Single changes to a nanobody against a FeoA-like protein

The target was a ferrous iron transporter FeoA-like domain-containing protein from Loigolactobacillus.

Target sequence: MFLFKQTPSETFYIHDLTALDEKTQHRLRDLGLTLGKKVKIIRRYPFNGPIIITFDQQRVGLRRQLVAQLKGGTL

Starting nanobody, numbered sequentially along its chain: QLQLVESGGGLVQAGGSMRLSCAASGSVSGYLMGWHRQAPGKQRELVAAIKGGRIAYDDSVKGRFTISRDNTKNTVYLQMNSLKVEDTAVYYCARVDMYDPIAPVYWGQGTQVTVSS

In silico complex, binder last:
């Protein structure tokens, strides 16, 4: 298993919410994570752990597969 | 509400050793537990992680730091040996809940480690 140091300023825009179940979409919307939102990845935990993103002075952990879906890189 | 309390920090000379503890008010078993540090003017970085029987270290601390866990005491440790001035930072313990697509991370308050030359 590999520890990541913070990657240099990786950012992405939320491109796709349609593959997510309705509950997850609602929770993301409540956090302000909607289509077109720019977010920055600040940490990746090992052991298939979450990716930590920052936006609007908030920090949120998302499962790796969820981040891939939000980028539009499904499966 | 889960509480994490770090202890064991302080002043130590370069080349010395120090052991940090992270006491949790709830279970640490089965979770990813991590030690992070934040040096002045730097971003908080993960230095060691443990989940089940798996352990990983940042390259800058491999061979010098050892993470361990006592599940019966809900406590995670960081043994730091051969300390360098560059290890000076506030050290934070975290528990990462991985069961949810939106994974909460719970943080302690931090403990200062200062390594003098």
């Amino acid at each position: 298993m590999f520890l990541f140091k913070q990657t240099p300023s990786e950012t992405f825009y939320i491109h796709d919410l349609t593959a997510l179940d309705e509950k997850t979409q609602h929770r993301l919307r409540d956090l302000g994570l909607t289509l077109g939102k720019k977010v920055k990845i600040i940490r990746r935990y090992p052991f298939n752990g979450p990716i930590i993103i920052t936006f609007d002075q908030q920090r949120v952990g998302l499962r790796r597969q969820l981040v891939a879906q939000l980028k539009g890189g499904t499966l | 509400q889960l509480q994490l309390v770090e202890s064991g920090g302080g002043l130590v000379q370069a080349g010395g050793s120090m052991r940090l503890s992270c006491a949790a008010s709830g279970s640490v078993s089965g979770y990813l537990m991590g030690w992070h540090r934040q040096a002045p003017g730097k971003q908080r970085e993960l230095v060691a992680a443990i989940k089940g029987g798996r352990i990983a270290y940042d390259d800058s601390v491999k061979g010098r730091f050892t993470i361990s866990r006592d599940n019966t005491k809900n406590t995670v440790y960081l043994q730091m040996n051969s300390l360098k001035v560059e290890d000076t930072a506030v050290y934070y313990c975290a528990r990462v809940d991985m069961y949810d697509p939106i994974a909460p991370v719970y943080w302690g308050q931090g403990t200062q480690v200062t390594v003098s030359s």

Nothing was measured in a laboratory: the structures and the effect of every change were computed predictions.

The first trial made the change M98E in the starting nanobody, which served as the template until a variant outscored it. Met98, in the binder's CDR3 loop, lay against target Gly49. Predicted affinity stayed about the same. The glutamate gave up that contact and formed a backbone hydrogen bond with target Arg63, perhaps an even trade, and the change was not kept.

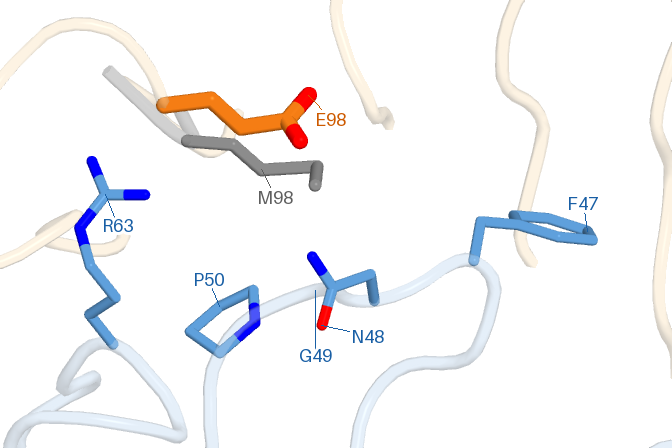
The M98E change near target Phe47, Gly49, Pro50 and Arg63, with the old side chain in gray, the new one in orange and target residues in blue. Throughout, dashed lines are the polar contacts of just the one model drawn; the description keeps to bonds found in a majority of the models.

The second trial, R54I, moved to CDR2, where Arg54 rested on Phe47 in a target loop. The variant scored level with the template. Isoleucine touched both Phe47 and Phe2 of the target, and neighboring binder Ile55 made a backbone hydrogen bond to Phe2, but these added contacts brought no evident advantage.

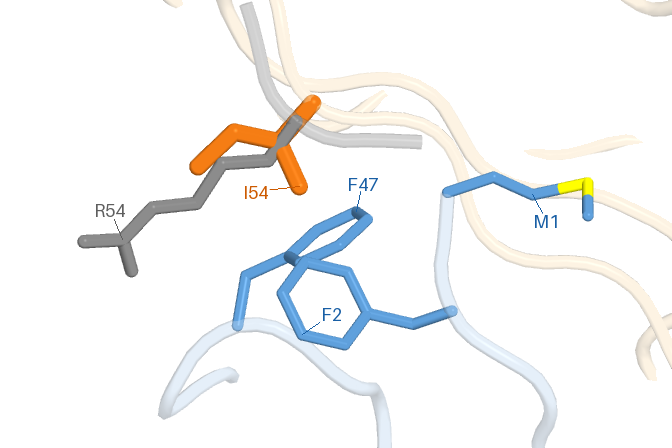
The R54I change with target Met1, Phe2 and Phe47.

R54Y put an aromatic ring in place of the same arginine beside target Phe47. Predicted binding was essentially unchanged. Tyrosine also reached target Phe2 and Phe47, while binder Leu32 lost touch with target Pro46 and Phe47.

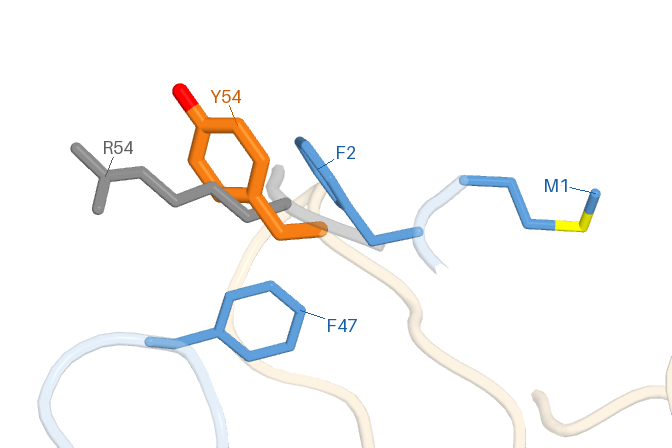
The R54Y change beside target Met1, Phe2 and Phe47.

R54G removed the side chain that Arg54 laid against target Phe47. This variant scored about the same as the template, so arginine stayed. Glycine only grazed Phe47, which suggested that side-chain contact from position 54 contributed little.

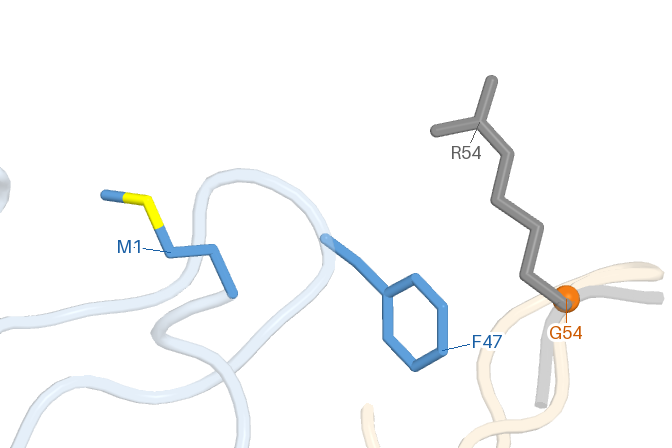
The R54G change with target Met1 and Phe47.

In CDR3, V96L lengthened a valine that sat against target Tyr45 and Pro50. Predicted affinity held steady, and valine was retained. Leucine met the same two residues, so the site apparently accepted an extra carbon without profiting from it.

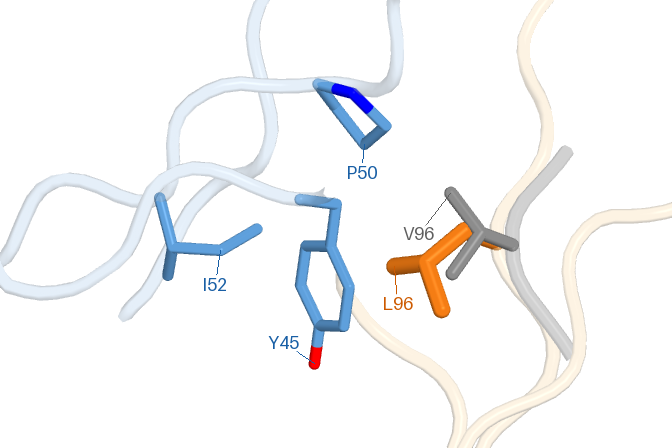
The V96L change among target Tyr45, Pro50 and Ile52.

The next trial was P101N, farther along CDR3, where Pro101 shared a main-chain hydrogen bond with target Arg63. Predicted affinity rose, and the variant became the template. Asparagine preserved that bond, added a hydrogen bond to target Thr24, and lay against both Thr24 and Leu66 on the target's helices. A polar side chain probably suited this partly polar patch, and removing the proline ring may also have let the loop settle differently. Contacts shifted elsewhere too: CDR2 engaged target Phe2, while binder Ile102 drew away from target Leu28, Leu31 and Leu62.

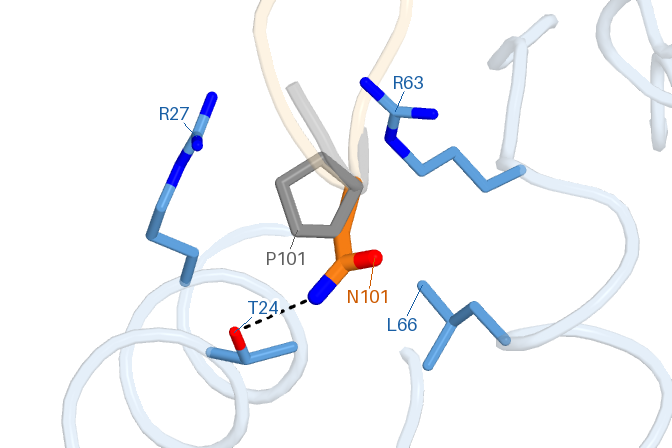
The P101N change with target Thr24, Arg27, Arg63 and Leu66.

On this template, L32D placed an acid in CDR1, where leucine had lain along the target's Tyr45, Pro46 and Phe47. The variant scored below the template and was set aside. Aspartate touched target Tyr45 and Pro50 but not Pro46 or Phe47, and binder Lys51 also lost Phe47. A short, charged side chain was probably a poor partner for these rings, which offered little to replace the water around a carboxylate.

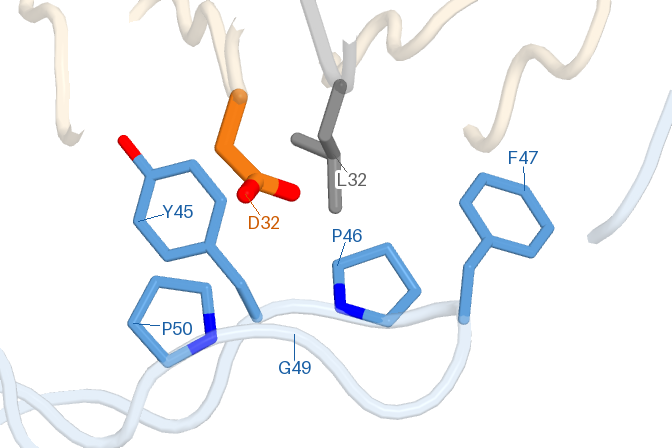
The L32D change near target Tyr45, Pro46, Phe47 and Pro50.

P104K replaced a CDR3 proline that had no consistent contact with the target. The change was predicted to boost binding and was carried forward, making P101N/P104K the template. Lysine had no lasting partner on the target either, so the contacts did not explain the gain. An effect on loop shape or charge was possible.

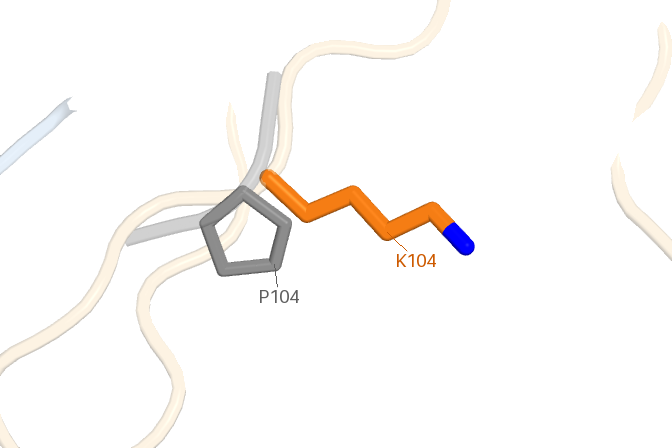
The P104K change, with no target residue near enough to be drawn.

L32A cut Leu32, which now touched target Tyr45 and Phe47, back to a methyl group. Predicted affinity fell sharply, and leucine was kept. Alanine made no dependable contact with the target, and a new salt bridge between binder Asp100 and target Lys23 did not compensate. Position 32 seemed to need enough length to reach the aromatic patch, which even aspartate had partly managed.

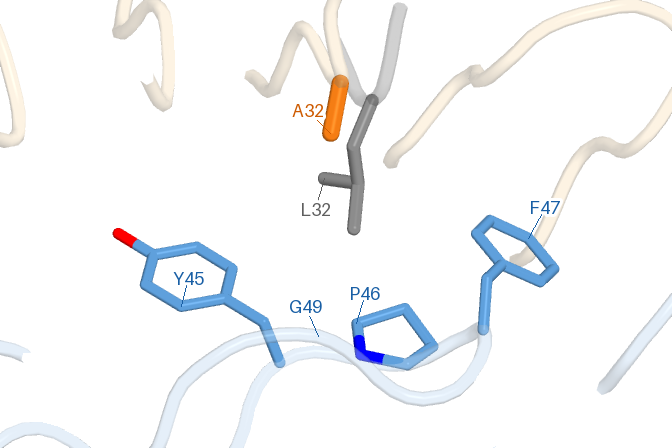
The L32A change with target Tyr45, Pro46, Phe47 and Gly49.

N101D exchanged an amide for an acid of similar shape. Binder Asn101 had hydrogen bonded to target Thr24 and the backbone of Arg63, and had touched Leu66. The variant scored on a par with the template, which kept its asparagine. Aspartate held the backbone bond and the Leu66 contact but traded the Thr24 bond for salt bridges to target Arg27 and Arg63. Either set of polar interactions appeared to serve, so the Thr24 bond itself was probably not essential.

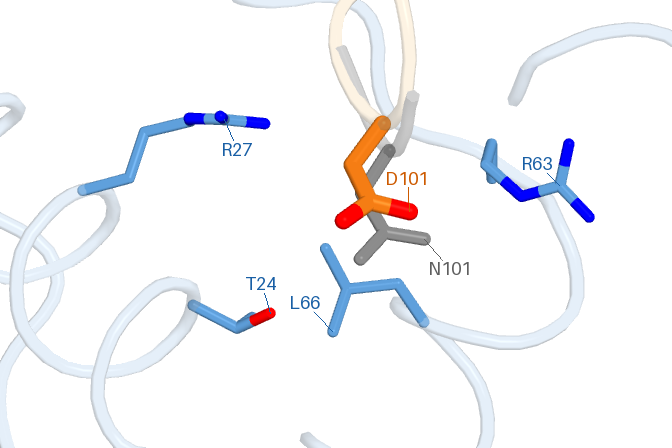
The N101D change among target Thr24, Arg27, Arg63 and Leu66.

In CDR2, K51I replaced a lysine that leaned on target Phe47. Predicted affinity hardly moved, and the template stood. Isoleucine leaned on the same ring, suggesting that the contact relied on the hydrocarbon part of lysine and did not need its charge.

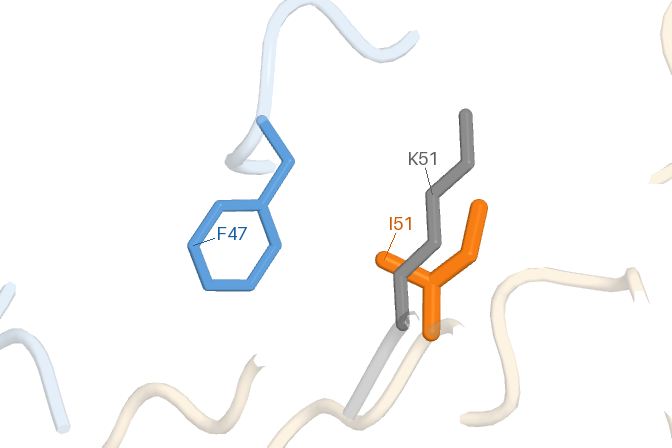
The K51I change beside target Phe47.

R54V set a small branched side chain where binder Arg54 met target Phe47. It made no appreciable difference to predicted binding and was not adopted. Valine touched target Phe2 and Phe47, as isoleucine and tyrosine had, adding to the evidence that this position tolerated very different side chains.

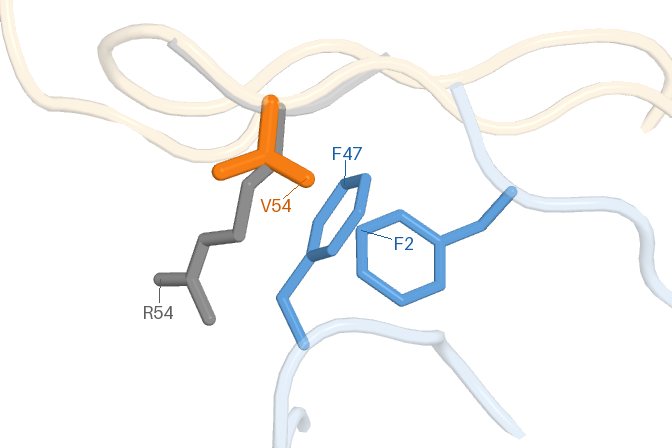
The R54V change with target Phe2 and Phe47.

The following trial, I102F, altered a CDR3 isoleucine that in the current template only brushed target Leu31, Gly61 and Leu62. The variant scored above the template and replaced it. Phenylalanine settled against Thr24, Arg27, Leu28 and Leu31 on a target helix and Leu62 on a target strand. The larger ring probably filled a leucine-lined hollow that isoleucine had occupied loosely, shielding more nonpolar surface from water.

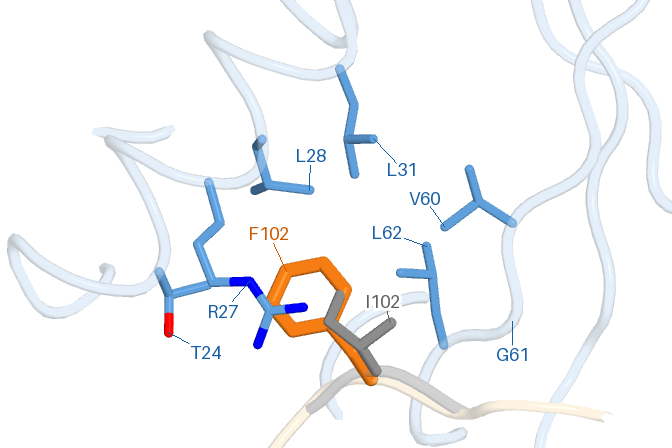
The I102F change among target Thr24, Arg27, Leu28, Leu31 and Leu62.

With P101N/I102F/P104K as the template, Y99V removed an aromatic ring from CDR3 that had no persistent target contact. Predicted affinity was much as before, and tyrosine remained. Valine likewise found no regular partner, consistent with a side chain that took little part in the interface.

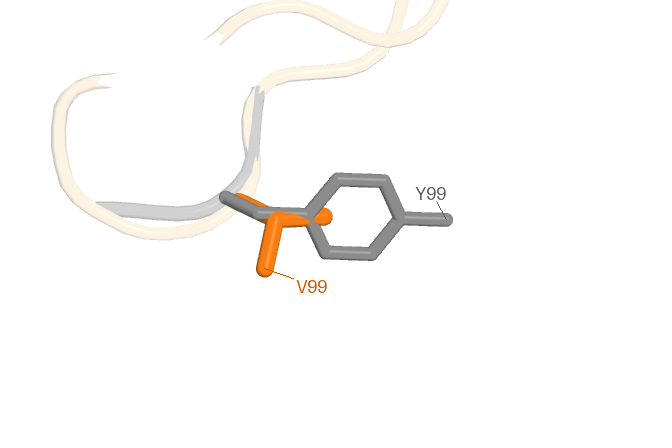
The Y99V change, with no target residue within drawing distance.

L32M substituted a more flexible nonpolar chain for the CDR1 leucine lying on target Tyr45 and Phe47. The variant scored about even with the template and was not taken forward. Methionine covered both rings as well as target Pro46. Read alongside aspartate and alanine, it suggested that reach and nonpolar character mattered more here than the exact shape of leucine.

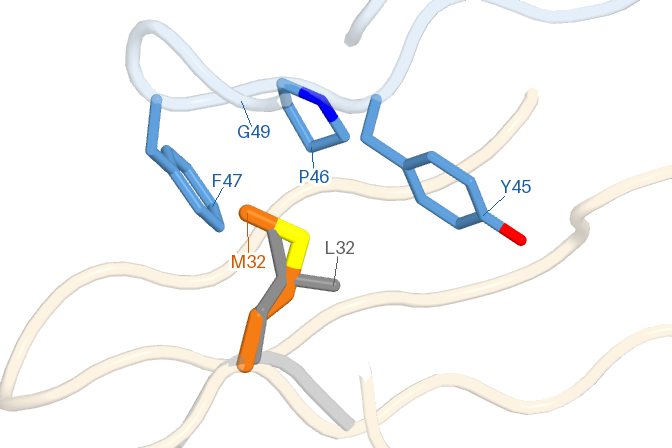
The L32M change near target Tyr45, Pro46, Phe47 and Gly49.

F102K put lysine in place of the binder ring that contacted target Thr24, Arg27, Leu28, Leu31 and Leu62. The change was predicted to diminish binding greatly and was rejected. Lysine only skimmed target Leu31 and Gly61, and binder Asn101 lost its hydrogen bond to Thr24, although binder Asp100 gained a salt bridge to Arg27. A positive charge was probably unwelcome among leucines and beside an arginine, leaving the hollow largely unfilled.

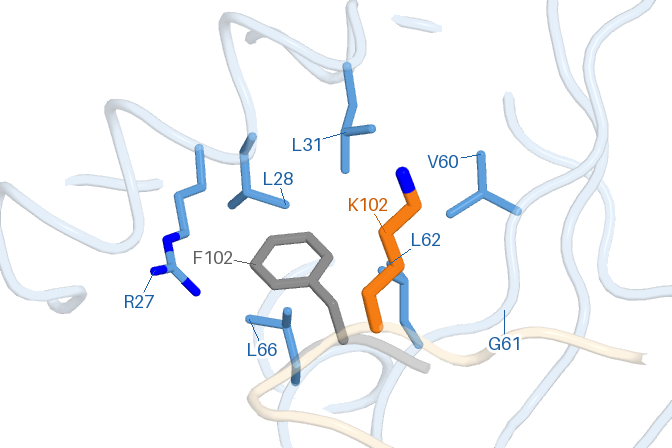
The F102K change with target Arg27, Leu28, Leu31, Gly61 and Leu62.

V96W introduced a bulky indole where the binder's valine met target Tyr45 and Pro50. Predicted affinity fell, so valine stayed. Tryptophan still touched both residues, but binder Leu32 lost target Phe47, binder His36 lost target Arg43, and binder Tyr57 lost its backbone bond to target Phe2. Since leucine had been tolerated, the likely cause was excess bulk that pushed other parts of the interface apart.

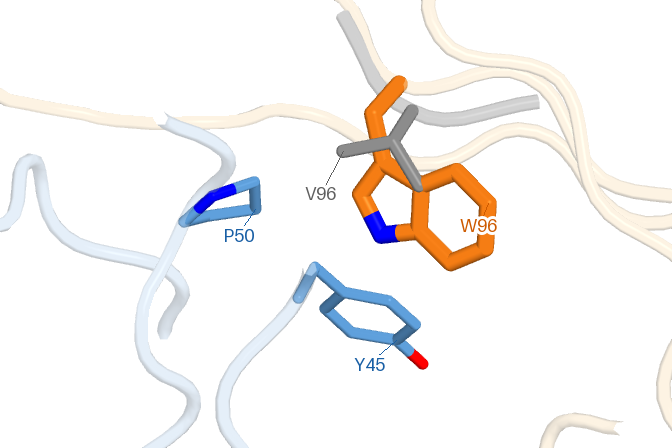
The V96W change beside target Tyr45 and Pro50.

The best design in the series was P101N/I102F/P104K, which scored far above the starting nanobody and had a confidently predicted interface.

Final sequence: QLQLVESGGGLVQAGGSMRLSCAASGSVSGYLMGWHRQAPGKQRELVAAIKGGRIAYDDSVKGRFTISRDNTKNTVYLQMNSLKVEDTAVYYCARVDMYDNFAKVYWGQGTQVTVSS

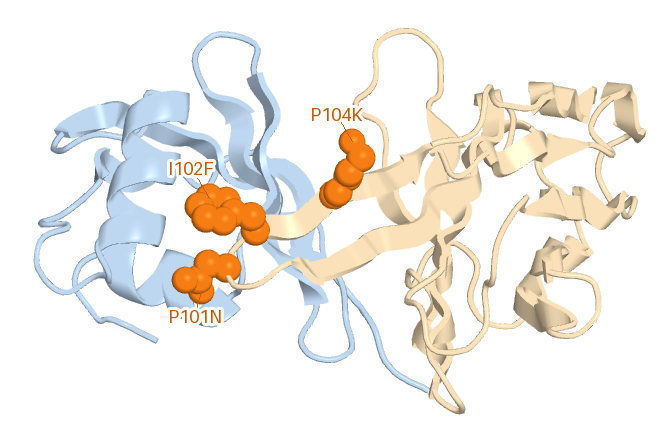
The whole final complex, with the target in pale blue, the binder in pale orange and the side chains of P101N/I102F/P104K as orange spheres.

Taken together, the predictions favored a binder that covered two patches on this target. At the patch formed by the target's helices and Leu62, they favored a large nonpolar ring at binder position 102 and a small polar residue, asparagine or aspartate, at 101. Main-chain hydrogen bonds from binder positions 101 and 103 to target Arg63 and Gly61 held this stretch in place. Lysine was preferred to proline at binder position 104, for reasons the contacts did not reveal.

At the patch formed by target Tyr45, Pro46, Phe47 and Pro50, the predictions favored leucine or methionine at binder position 32 and a modest aliphatic residue, valine or leucine, at 96. The binder's framework His36 also hydrogen bonded to Tyr45, though its importance was not tested. The changes tried at binder positions 51, 54, 98 and 99 made little difference, even when they added contacts. The choices to avoid were a very small or acidic side chain at 32, the bulk of tryptophan at 96 and a positively charged lysine at 102.